# Fitting a nanobody to an acidic, aromatic helix on a YolD-like protein

How do you bind a surface that is both charged and greasy? This site on a YolD-like protein from Brevibacillus centres on a helix where carboxylates sit beside aromatic rings, with more nonpolar side chains on neighbouring strands. A binder has to cover the oily parts without stranding the charges.

The target sequence: MARESSQEAEYPAAGSMAAFVERPVVAEDDFGEMCFRIYDSTQYSYPIHIKWFEKAAGVYGTVNGAWGLVREIDVEHYSVKLVNQDDSRWIRVKDIVSVTK

The starting nanobody: QVQLQESGGGLVQPGGSLRLSCAASGFTFSKYLMRWYRQAPGEEREFVAFIFEPFGITNYADSVKGRFTISRDNGKNTLYLQMNSLKPEDTAVYFCVATSGRGRQSWGQGTQVTVSS

Here is the predicted structure of the unmutated complex.
Amino acid sequence: MARESSQEAEYPAAGSMAAFVERPVVAEDDFGEMCFRIYDSTQYSYPIHIKWFEKAAGVYGTVNGAWGLVREIDVEHYSVKLVNQDDSRWIRVKDIVSVTK
Amino acid sequence: QVQLQESGGGLVQPGGSLRLSCAASGFTFSKYLMRWYRQAPGEEREFVAFIFEPFGITNYADSVKGRFTISRDNGKNTLYLQMNSLKPEDTAVYFCVATSGRGRQSWGQGTQVTVSS
């Protein structure tokens, strides 16, 4: 949901800039868990929420997120294809910052 | 039933090497997230390394990069940890851990590694 502070509503509010952040650090153990969860979700056909970093300028970018099913895993290019009602996109594994179900 | 048994621990001098093994039974582990953890007395368990075959990836804790190598032999259903240039700080019980479908984890009993002169 776009940012409003709480409350509000209605209005249209601001197009405040989404916060631009540096690429989040993913601990080495968490990276393995994320890869496992992606693979596991394809084996048991359940949706997951993936957050990923999109570079904008220099070292800064945004963290985006979406729910969906992983339909393909491309191990040569280390990418996963996340699909939902609105979108189908490839996300590079190195840009993933969290996977939850 | 998944069962994991570690071996290969022992006493070694600083700078020495050991190779740990983890024999897995009750499953074929090539599709699992396989990890090594370690725990020194009075400390929490610490991640050491993982190997995840479906993505073709391995990774290591910073404290062991360049010294330790994780590998596997699917024909023997065995996970390995080659430990080189061992330091006293590597003294710990080392555990093999498998994460299986839906996130269930199985832990071995551990093997002691002691690095002391």

All structures and binding outcomes here come from computation, not experiment. Numbering runs sequentially along each chain rather than following an antibody scheme. Each mutant is compared with the parent sequence, the best design so far. Mutated positions always belong to the binder, and the residues they touch belong to the target.

## Pro54Thr/Phe55Asp/Gly56Ser/Gly103Ala

In the binder's CDR2 loop, Pro54 rests on target Tyr39, and Phe55 covers Cys35, Ile38, Ile73 and Val93. Both glycines only graze the target. Put simply, this mutant is predicted to stick far less tightly. No reliable pose emerges, and a carboxylate in Phe55's oily patch is a plausible culprit.

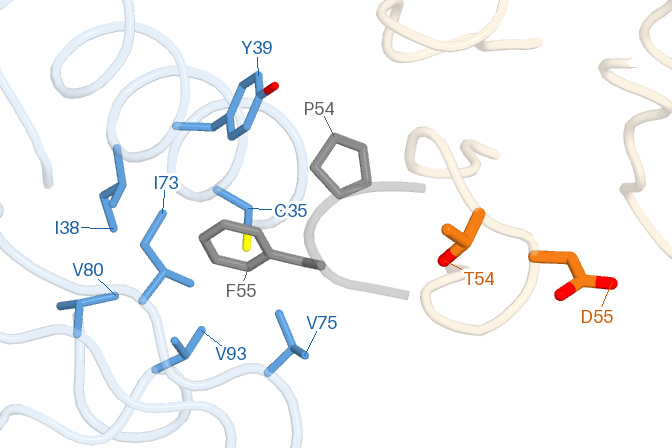
Phe55Asp/Pro54Thr laid onto the parent's pose near target Cys35, Ile38 and Tyr39, with old side chains gray, new ones orange and target residues blue. Throughout, dashed lines are the polar contacts of just the one model drawn; the text follows the consensus of the predictions, so the two can differ.

## Leu33Phe/Pro54Gln/Gly101Leu/Gly103Ala

Leu33, in CDR1, lies against target Gly32, Glu33 and Phe36. Pro54 meets Tyr39, and the CDR3 glycines brush Phe36 and Asp40. With these mutations, the modelled grip is much worse. Placement is uncertain, perhaps because the added bulk crowds the helix.

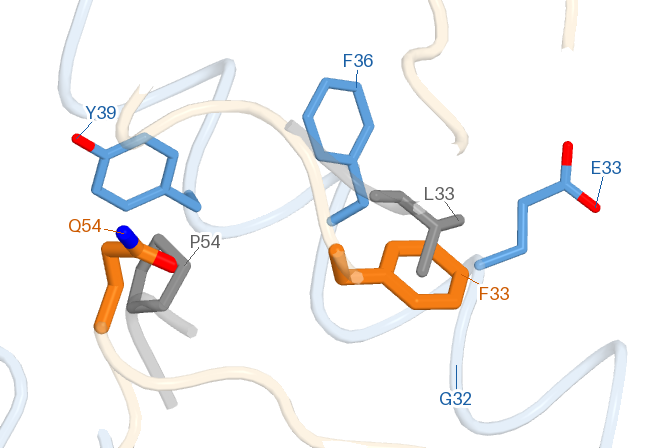
Leu33Phe/Pro54Gln beside target Gly32, Glu33, Phe36 and Tyr39.

## Arg35Lys/Phe52Ala/Asn59Arg/Thr99Ser

Arg35 forms salt bridges with target Asp29 and Glu33, while Phe52 spans Cys35, Phe36 and Tyr39. Asn59 touches Glu28, and Thr99 touches Phe36. Our screen predicts greatly weakened binding. There is no dependable pose, though alanine would presumably leave a gap where Phe52's ring sat.

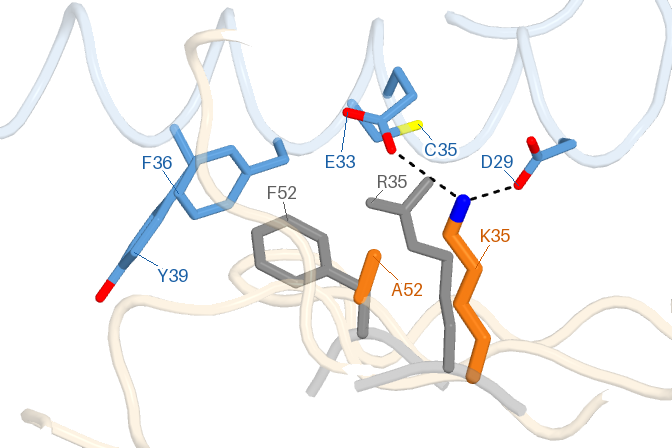
Arg35Lys/Phe52Ala near target Asp29, Glu33, Cys35 and Phe36.

## Phe29Ser/Arg102His/Gly103Met/Gln105His

Phe29 has no steady contact. Arg102 leans on target Tyr44 and makes a backbone hydrogen bond with Asp40, while Gly103 and Gln105 skim the helix. When these mutations enter the parent sequence, predicted binding improves, and all four carry forward.

His102 keeps Tyr44 but loses the hydrogen bond. Met103 now lies across target Glu33, Phe36 and Arg37. Its flexible, nonpolar chain may fill space that glycine left empty, though the credit cannot be separated.

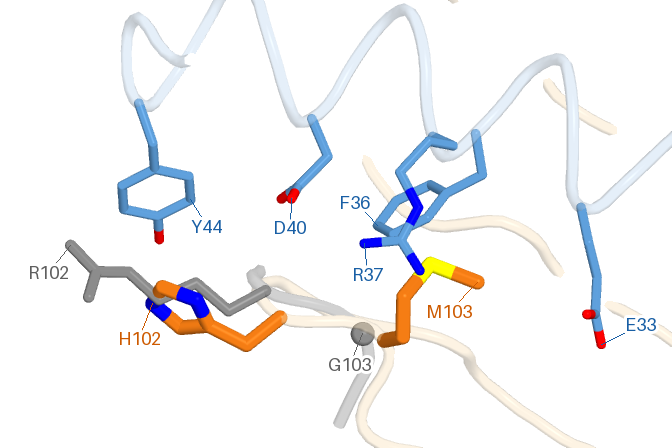
Gly103Met/Arg102His against target Glu33, Phe36, Arg37 and Tyr44.

## Tyr32Glu/Phe50Trp/Phe55His/Gly101Ser

Phe50 sits on target Phe31 and Gly32, and Phe55 on Cys35, Ile38 and Ile73. Tyr32 and Gly101 brush Phe36. Here, predicted binding suffers badly. The model finds no convincing pose. Tryptophan may be too large at 50, or histidine too polar at 55.

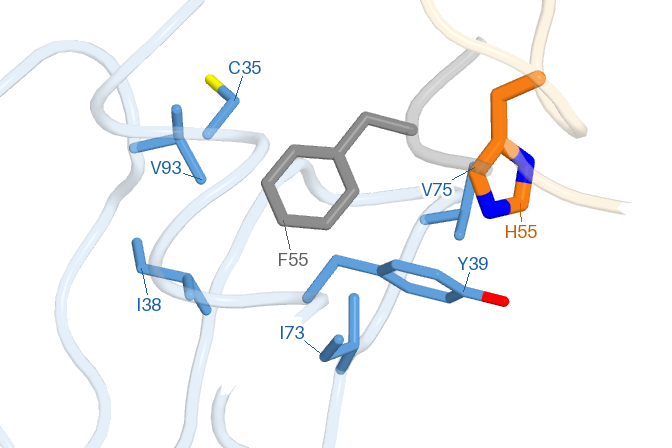
Phe55His laid onto the parent's pose near target Cys35, Ile38 and Ile73.

## Lys31Phe/Tyr32Ala/Leu33Phe/Phe55Leu

Lys31 and Tyr32 graze target Phe36, Leu33 contacts Gly32, Glu33 and Phe36, and Phe55 occupies its nonpolar patch. This mutant is expected to stick less tightly. Binder Phe33 keeps leucine's partners and Ala32 gains Phe36 and Tyr39, but Leu55 trades three partners for Val75 alone. That thinner coverage may be the cost.

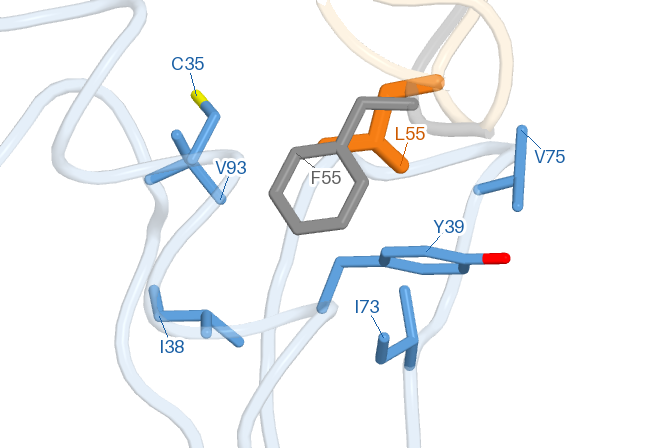
Phe55Leu near target Cys35, Ile38, Ile73 and Val75.

## Lys31Leu/Ile57Asp/Thr99Asn/His102Tyr

Ile57 touches target Cys35, Thr99 touches Phe36 and His102 touches Tyr44, with Lys31 at the margin. With this set, the predicted grip is far worse. No trustworthy pose results, possibly because Asp57 puts charge on a nonpolar contact.

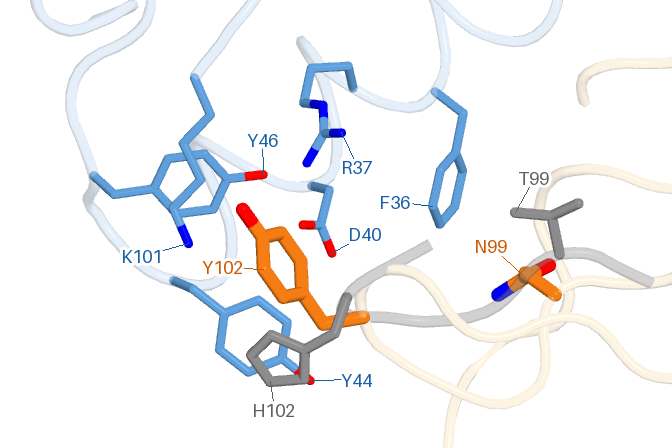
His102Tyr/Thr99Asn laid onto the parent's pose near target Phe36, Asp40 and Tyr44.

## Arg35Lys

Arg35 pairs with target Asp29 and Glu33 and also presses against the latter. In our screen, lysine is predicted to strengthen binding, and it joins the parent sequence.

Both salt bridges survive, and binder Thr99 and His105 gain hydrogen bonds to target Glu33, although Met103 loses touch with it. Lysine's smaller charged tip probably lets these neighbours share the carboxylate.

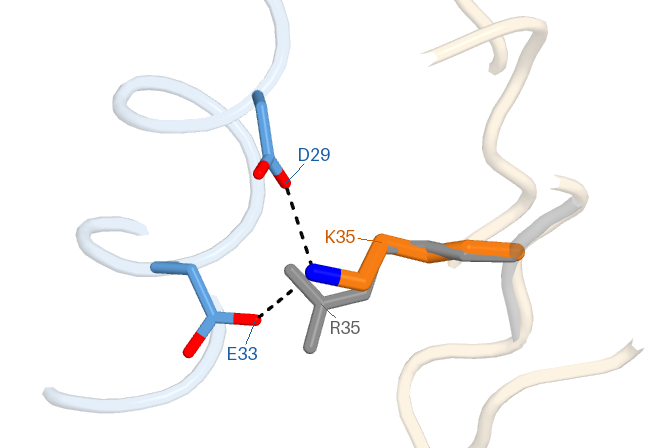
Arg35Lys beside target Asp29 and Glu33.

## Phe52Arg/Ile57Phe/Asn59Gln/Ser100Ile

Phe52 covers target Cys35, Phe36 and Tyr39, and Ile57 meets Cys35 and Tyr78. Asn59 hydrogen-bonds to Glu28, and Ser100 grazes Phe36. Once these mutations are introduced, predicted binding declines steeply. The pose is unresolved, but arginine seems a poor match for Phe52's uncharged surroundings.

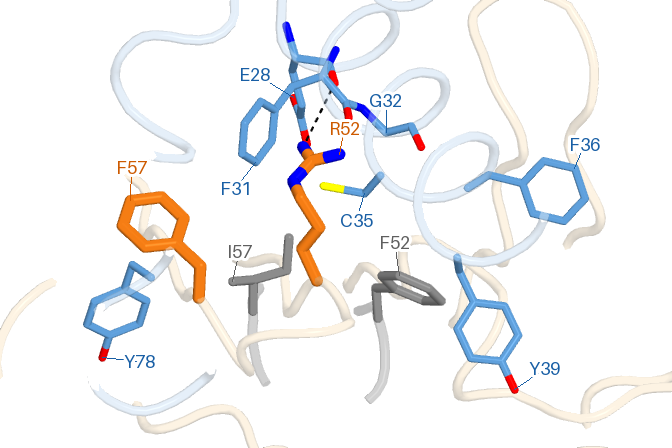
Phe52Arg/Ile57Phe near target Cys35, Phe36, Tyr39 and Tyr78.

## Lys35Arg/Phe50Leu/Thr99Ser/Ser100Arg

Lys35 bridges target Asp29 and Glu33, and Phe50 covers Phe31 and Gly32. Thr99 engages Glu33 and Phe36, which Ser100 brushes. For this combination, computed binding suffers greatly. Arg35 reaches only Glu33, and Leu50 leaves its partners for Asp29. Both the charge pairing and the nonpolar cover appear poorer.

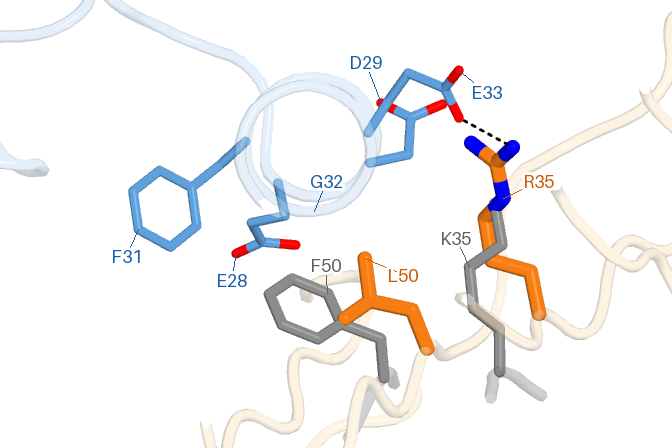
Phe50Leu/Lys35Arg near target Asp29, Phe31, Gly32 and Glu33.

## Phe52Trp

Phe52 lies on target Cys35, Phe36 and Tyr39. Put simply, tryptophan is predicted to make this binder stick far less tightly.

Trp52 keeps all three partners, but its neighbours pay. Binder Pro54 loses target Tyr39, and Phe55 loses Cys35 and Ile38 while picking up Val75. The larger ring probably pushes this version of the loop out of place.

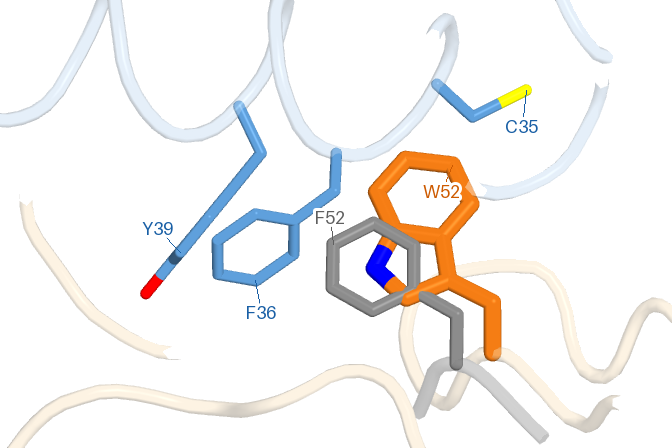
Phe52Trp against target Cys35, Phe36 and Tyr39.

## Tyr32Phe/Lys35Arg/Pro54Lys/Met103Gly

Tyr32 now rests on target Phe36, and Lys35 holds both acids. Pro54 touches Tyr39, and Met103 covers Phe36 and Arg37. With these mutations, the modelled grip is much worse. Arg35 keeps both salt bridges, but Thr99 loses target Glu33, and positions 32 and 103 barely reach the helix. Undoing two earlier changes likely contributes.

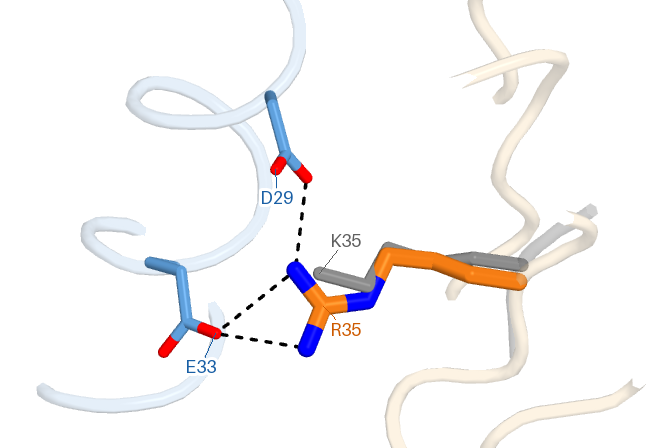
Lys35Arg beside target Asp29 and Glu33.

## Phe52Gln/Phe55Arg/Gly56Pro/Asn59Ser

Phe52 and Phe55 flank target Cys35, Gly56 grazes Tyr78, and Asn59 bonds to Glu28. The screen predicts much weaker binding. No credible pose appears. Two nonpolar rings become polar at once, and proline may also distort the loop.

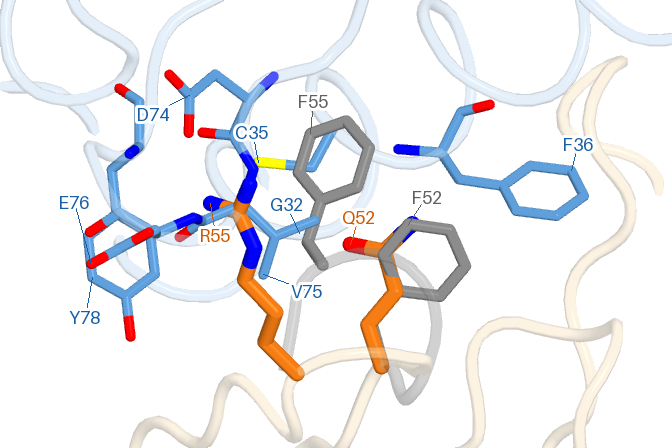
Phe55Arg/Phe52Gln laid onto the parent's pose near target Cys35, Phe36 and Val75.

## Tyr32Phe/Phe52Val/Ser100Trp/His105Tyr

Tyr32, Phe52 and, faintly, Ser100 meet target Phe36, while His105 bonds to Glu33. When these mutations go in, predicted binding declines sharply. Tyr105 preserves its bond, but Val52 misses target Tyr39, Thr99 loses its Glu33 bond, and Trp100 scarcely touches anything. The new bulk seems not to replace what is lost.

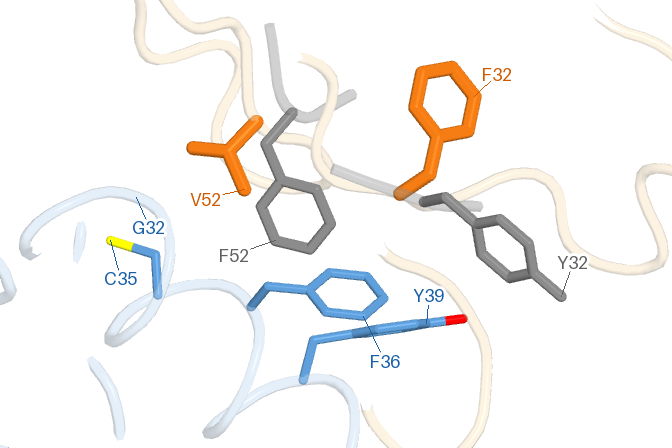
Phe52Val/Tyr32Phe near target Cys35, Phe36 and Tyr39.

## Leu33Phe/Phe52Arg/Gly56Pro/Gly101Phe

Leu33 and Phe52 share target Phe36, while the glycines sit at the interface's edges. Predicted binding suffers heavily. With no reliable pose, a buried charge at 52 and lost glycine flexibility are only suspects.

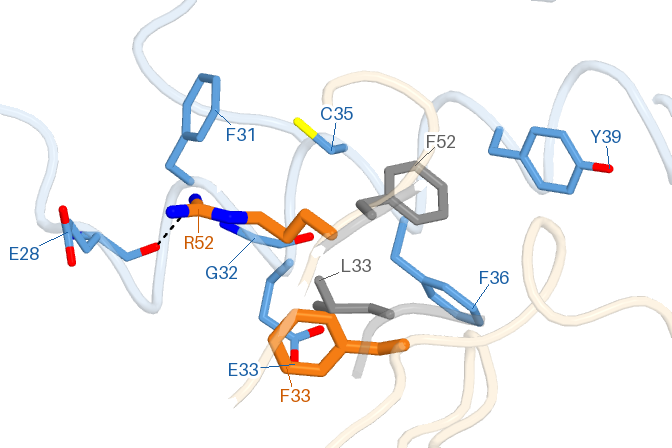
Leu33Phe/Phe52Arg near target Gly32, Cys35, Phe36 and Tyr39.

## Lys31Asn/Pro54Lys/Ser100Leu/Met103Phe

Pro54 contacts target Tyr39, Met103 contacts Phe36 and Arg37, and Lys31 and Ser100 brush the helix. This mutant is expected to stick less tightly. Asn31 gains a hydrogen bond to target Tyr39, and Phe103 a backbone one with Asp40. Phe55 loses Ile38 and His105 loosens on Glu33, but the contacts do not clearly explain the decline.

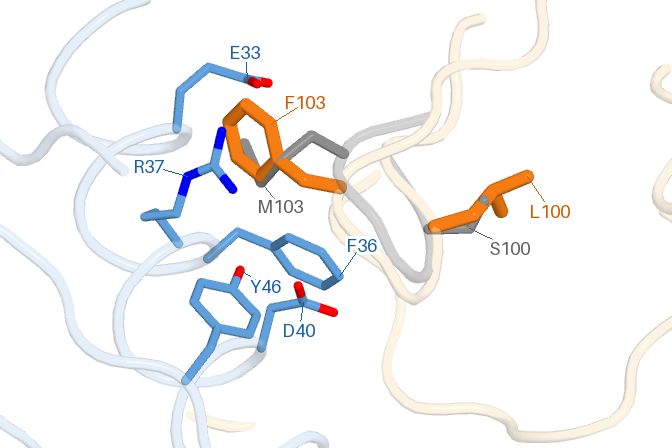
Met103Phe/Ser100Leu near target Glu33, Phe36, Arg37 and Asp40.

## Tyr32Met/Leu33Tyr/Asn59Phe/Ser100Gly

Tyr32 and Leu33 lie on target Phe36, Ser100 skims it, and Asn59 bonds to Glu28. With these changes, the computed grip is far worse. Tyr33 keeps leucine's partners, but Met32 loses contact and Phe59 cannot make asparagine's side-chain bond. Thr99 and His105 also loosen on target Glu33, perhaps crowded by the new tyrosine.

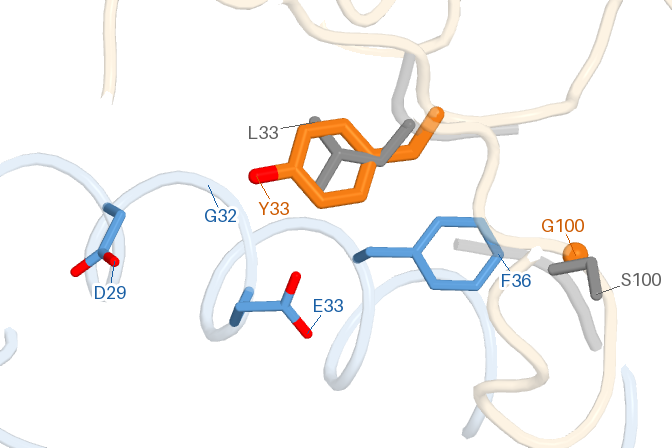
Leu33Tyr/Ser100Gly near target Gly32, Glu33 and Phe36.

## Tyr32Asp/Phe52Trp/Pro54Gln/Phe55Met

Tyr32 touches target Phe36, and Phe52 spans Cys35, Phe36 and Tyr39. Pro54 meets Tyr39, and Phe55 covers Cys35, Ile38 and Ile73. Our screen predicts stronger binding, and all four mutations carry forward.

The pose shifts. Trp52 keeps only Cys35, Gln54 grazes Ile73 and Val75, and Asp32 has no steady partner. Met55 settles on target Ile73, Val75, Tyr78 and Ser79. Binder Leu33 moves onto Cys35 and Tyr39, and Ser29 gains a backbone hydrogen bond with Tyr39. Tryptophan alone was predicted to hurt, so context matters: perhaps replacing proline and the ring at 55 lets the loop accommodate it.

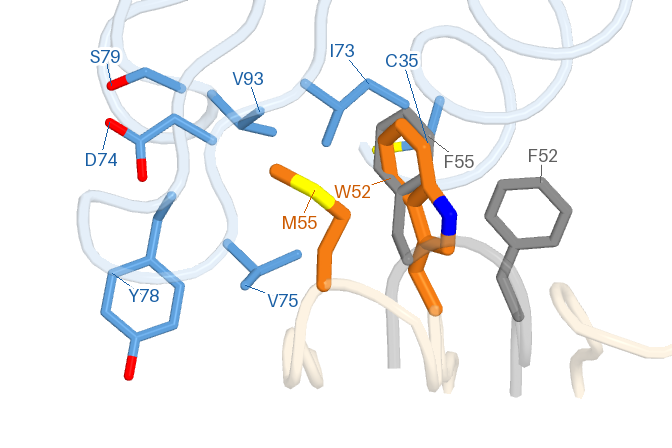
Phe55Met/Phe52Trp against target Cys35, Ile73, Val75, Tyr78 and Ser79.

## Ser29Ala/Lys35Asp/Ile57Val/Gly101Ala

Ser29 bonds to target Tyr39, and Lys35 pairs with Asp29 and Glu33. Ile57 now contacts Phe31, Tyr78 and Val93, and Gly101 grazes Asp40 and Tyr44. Introducing these mutations makes predicted binding plunge. No dependable pose remains, most likely because Asp35 would face two like charges.

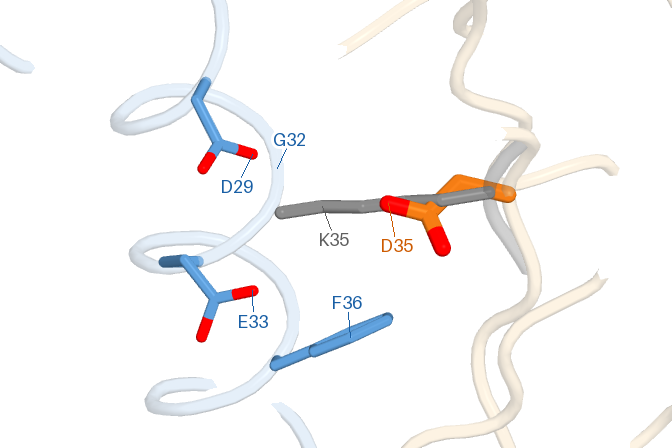
Lys35Asp laid onto the parent's pose near target Asp29 and Glu33.

## What this target wants

The best design combines Phe29Ser/Arg102His/Gly103Met/Gln105His, Arg35Lys and Tyr32Asp/Phe52Trp/Pro54Gln/Phe55Met. It is predicted to bind far better than the start, with a confidently modelled interface.

Its sequence: QVQLQESGGGLVQPGGSLRLSCAASGFTSSKDLMKWYRQAPGEEREFVAFIWEQMGITNYADSVKGRFTISRDNGKNTLYLQMNSLKPEDTAVYFCVATSGHMRHSWGQGTQVTVSS

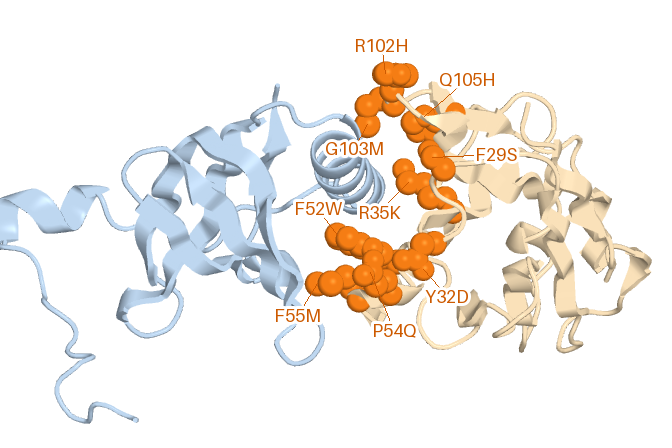
The final complex, target pale blue and binder pale orange, with side chains that differ from the start as orange spheres.

The predictions favor a compact positive charge at binder position 35, with lysine preferred to arginine. Around it sit hydrogen-bond donors: Tyr37 for target Asp29, His105 for Glu33 and Asn59 for the Glu28 backbone.

They also favor well-fitted nonpolar cover. Binder Leu33, Phe50 and Met103 surround target Phe36, Trp52 meets Cys35, and Met55 and Ile57 reach the patch around Tyr78. His102 rests on target Tyr44 at the edge.

The things to avoid are an acid at 35, charge at 52, 55 or 57, a small residue at 52 and an aromatic ring at 33, although all of these were tested only alongside other mutations. Size has to suit the loop, too: the predictions favor Trp52 only together with the changes at 32, 54 and 55.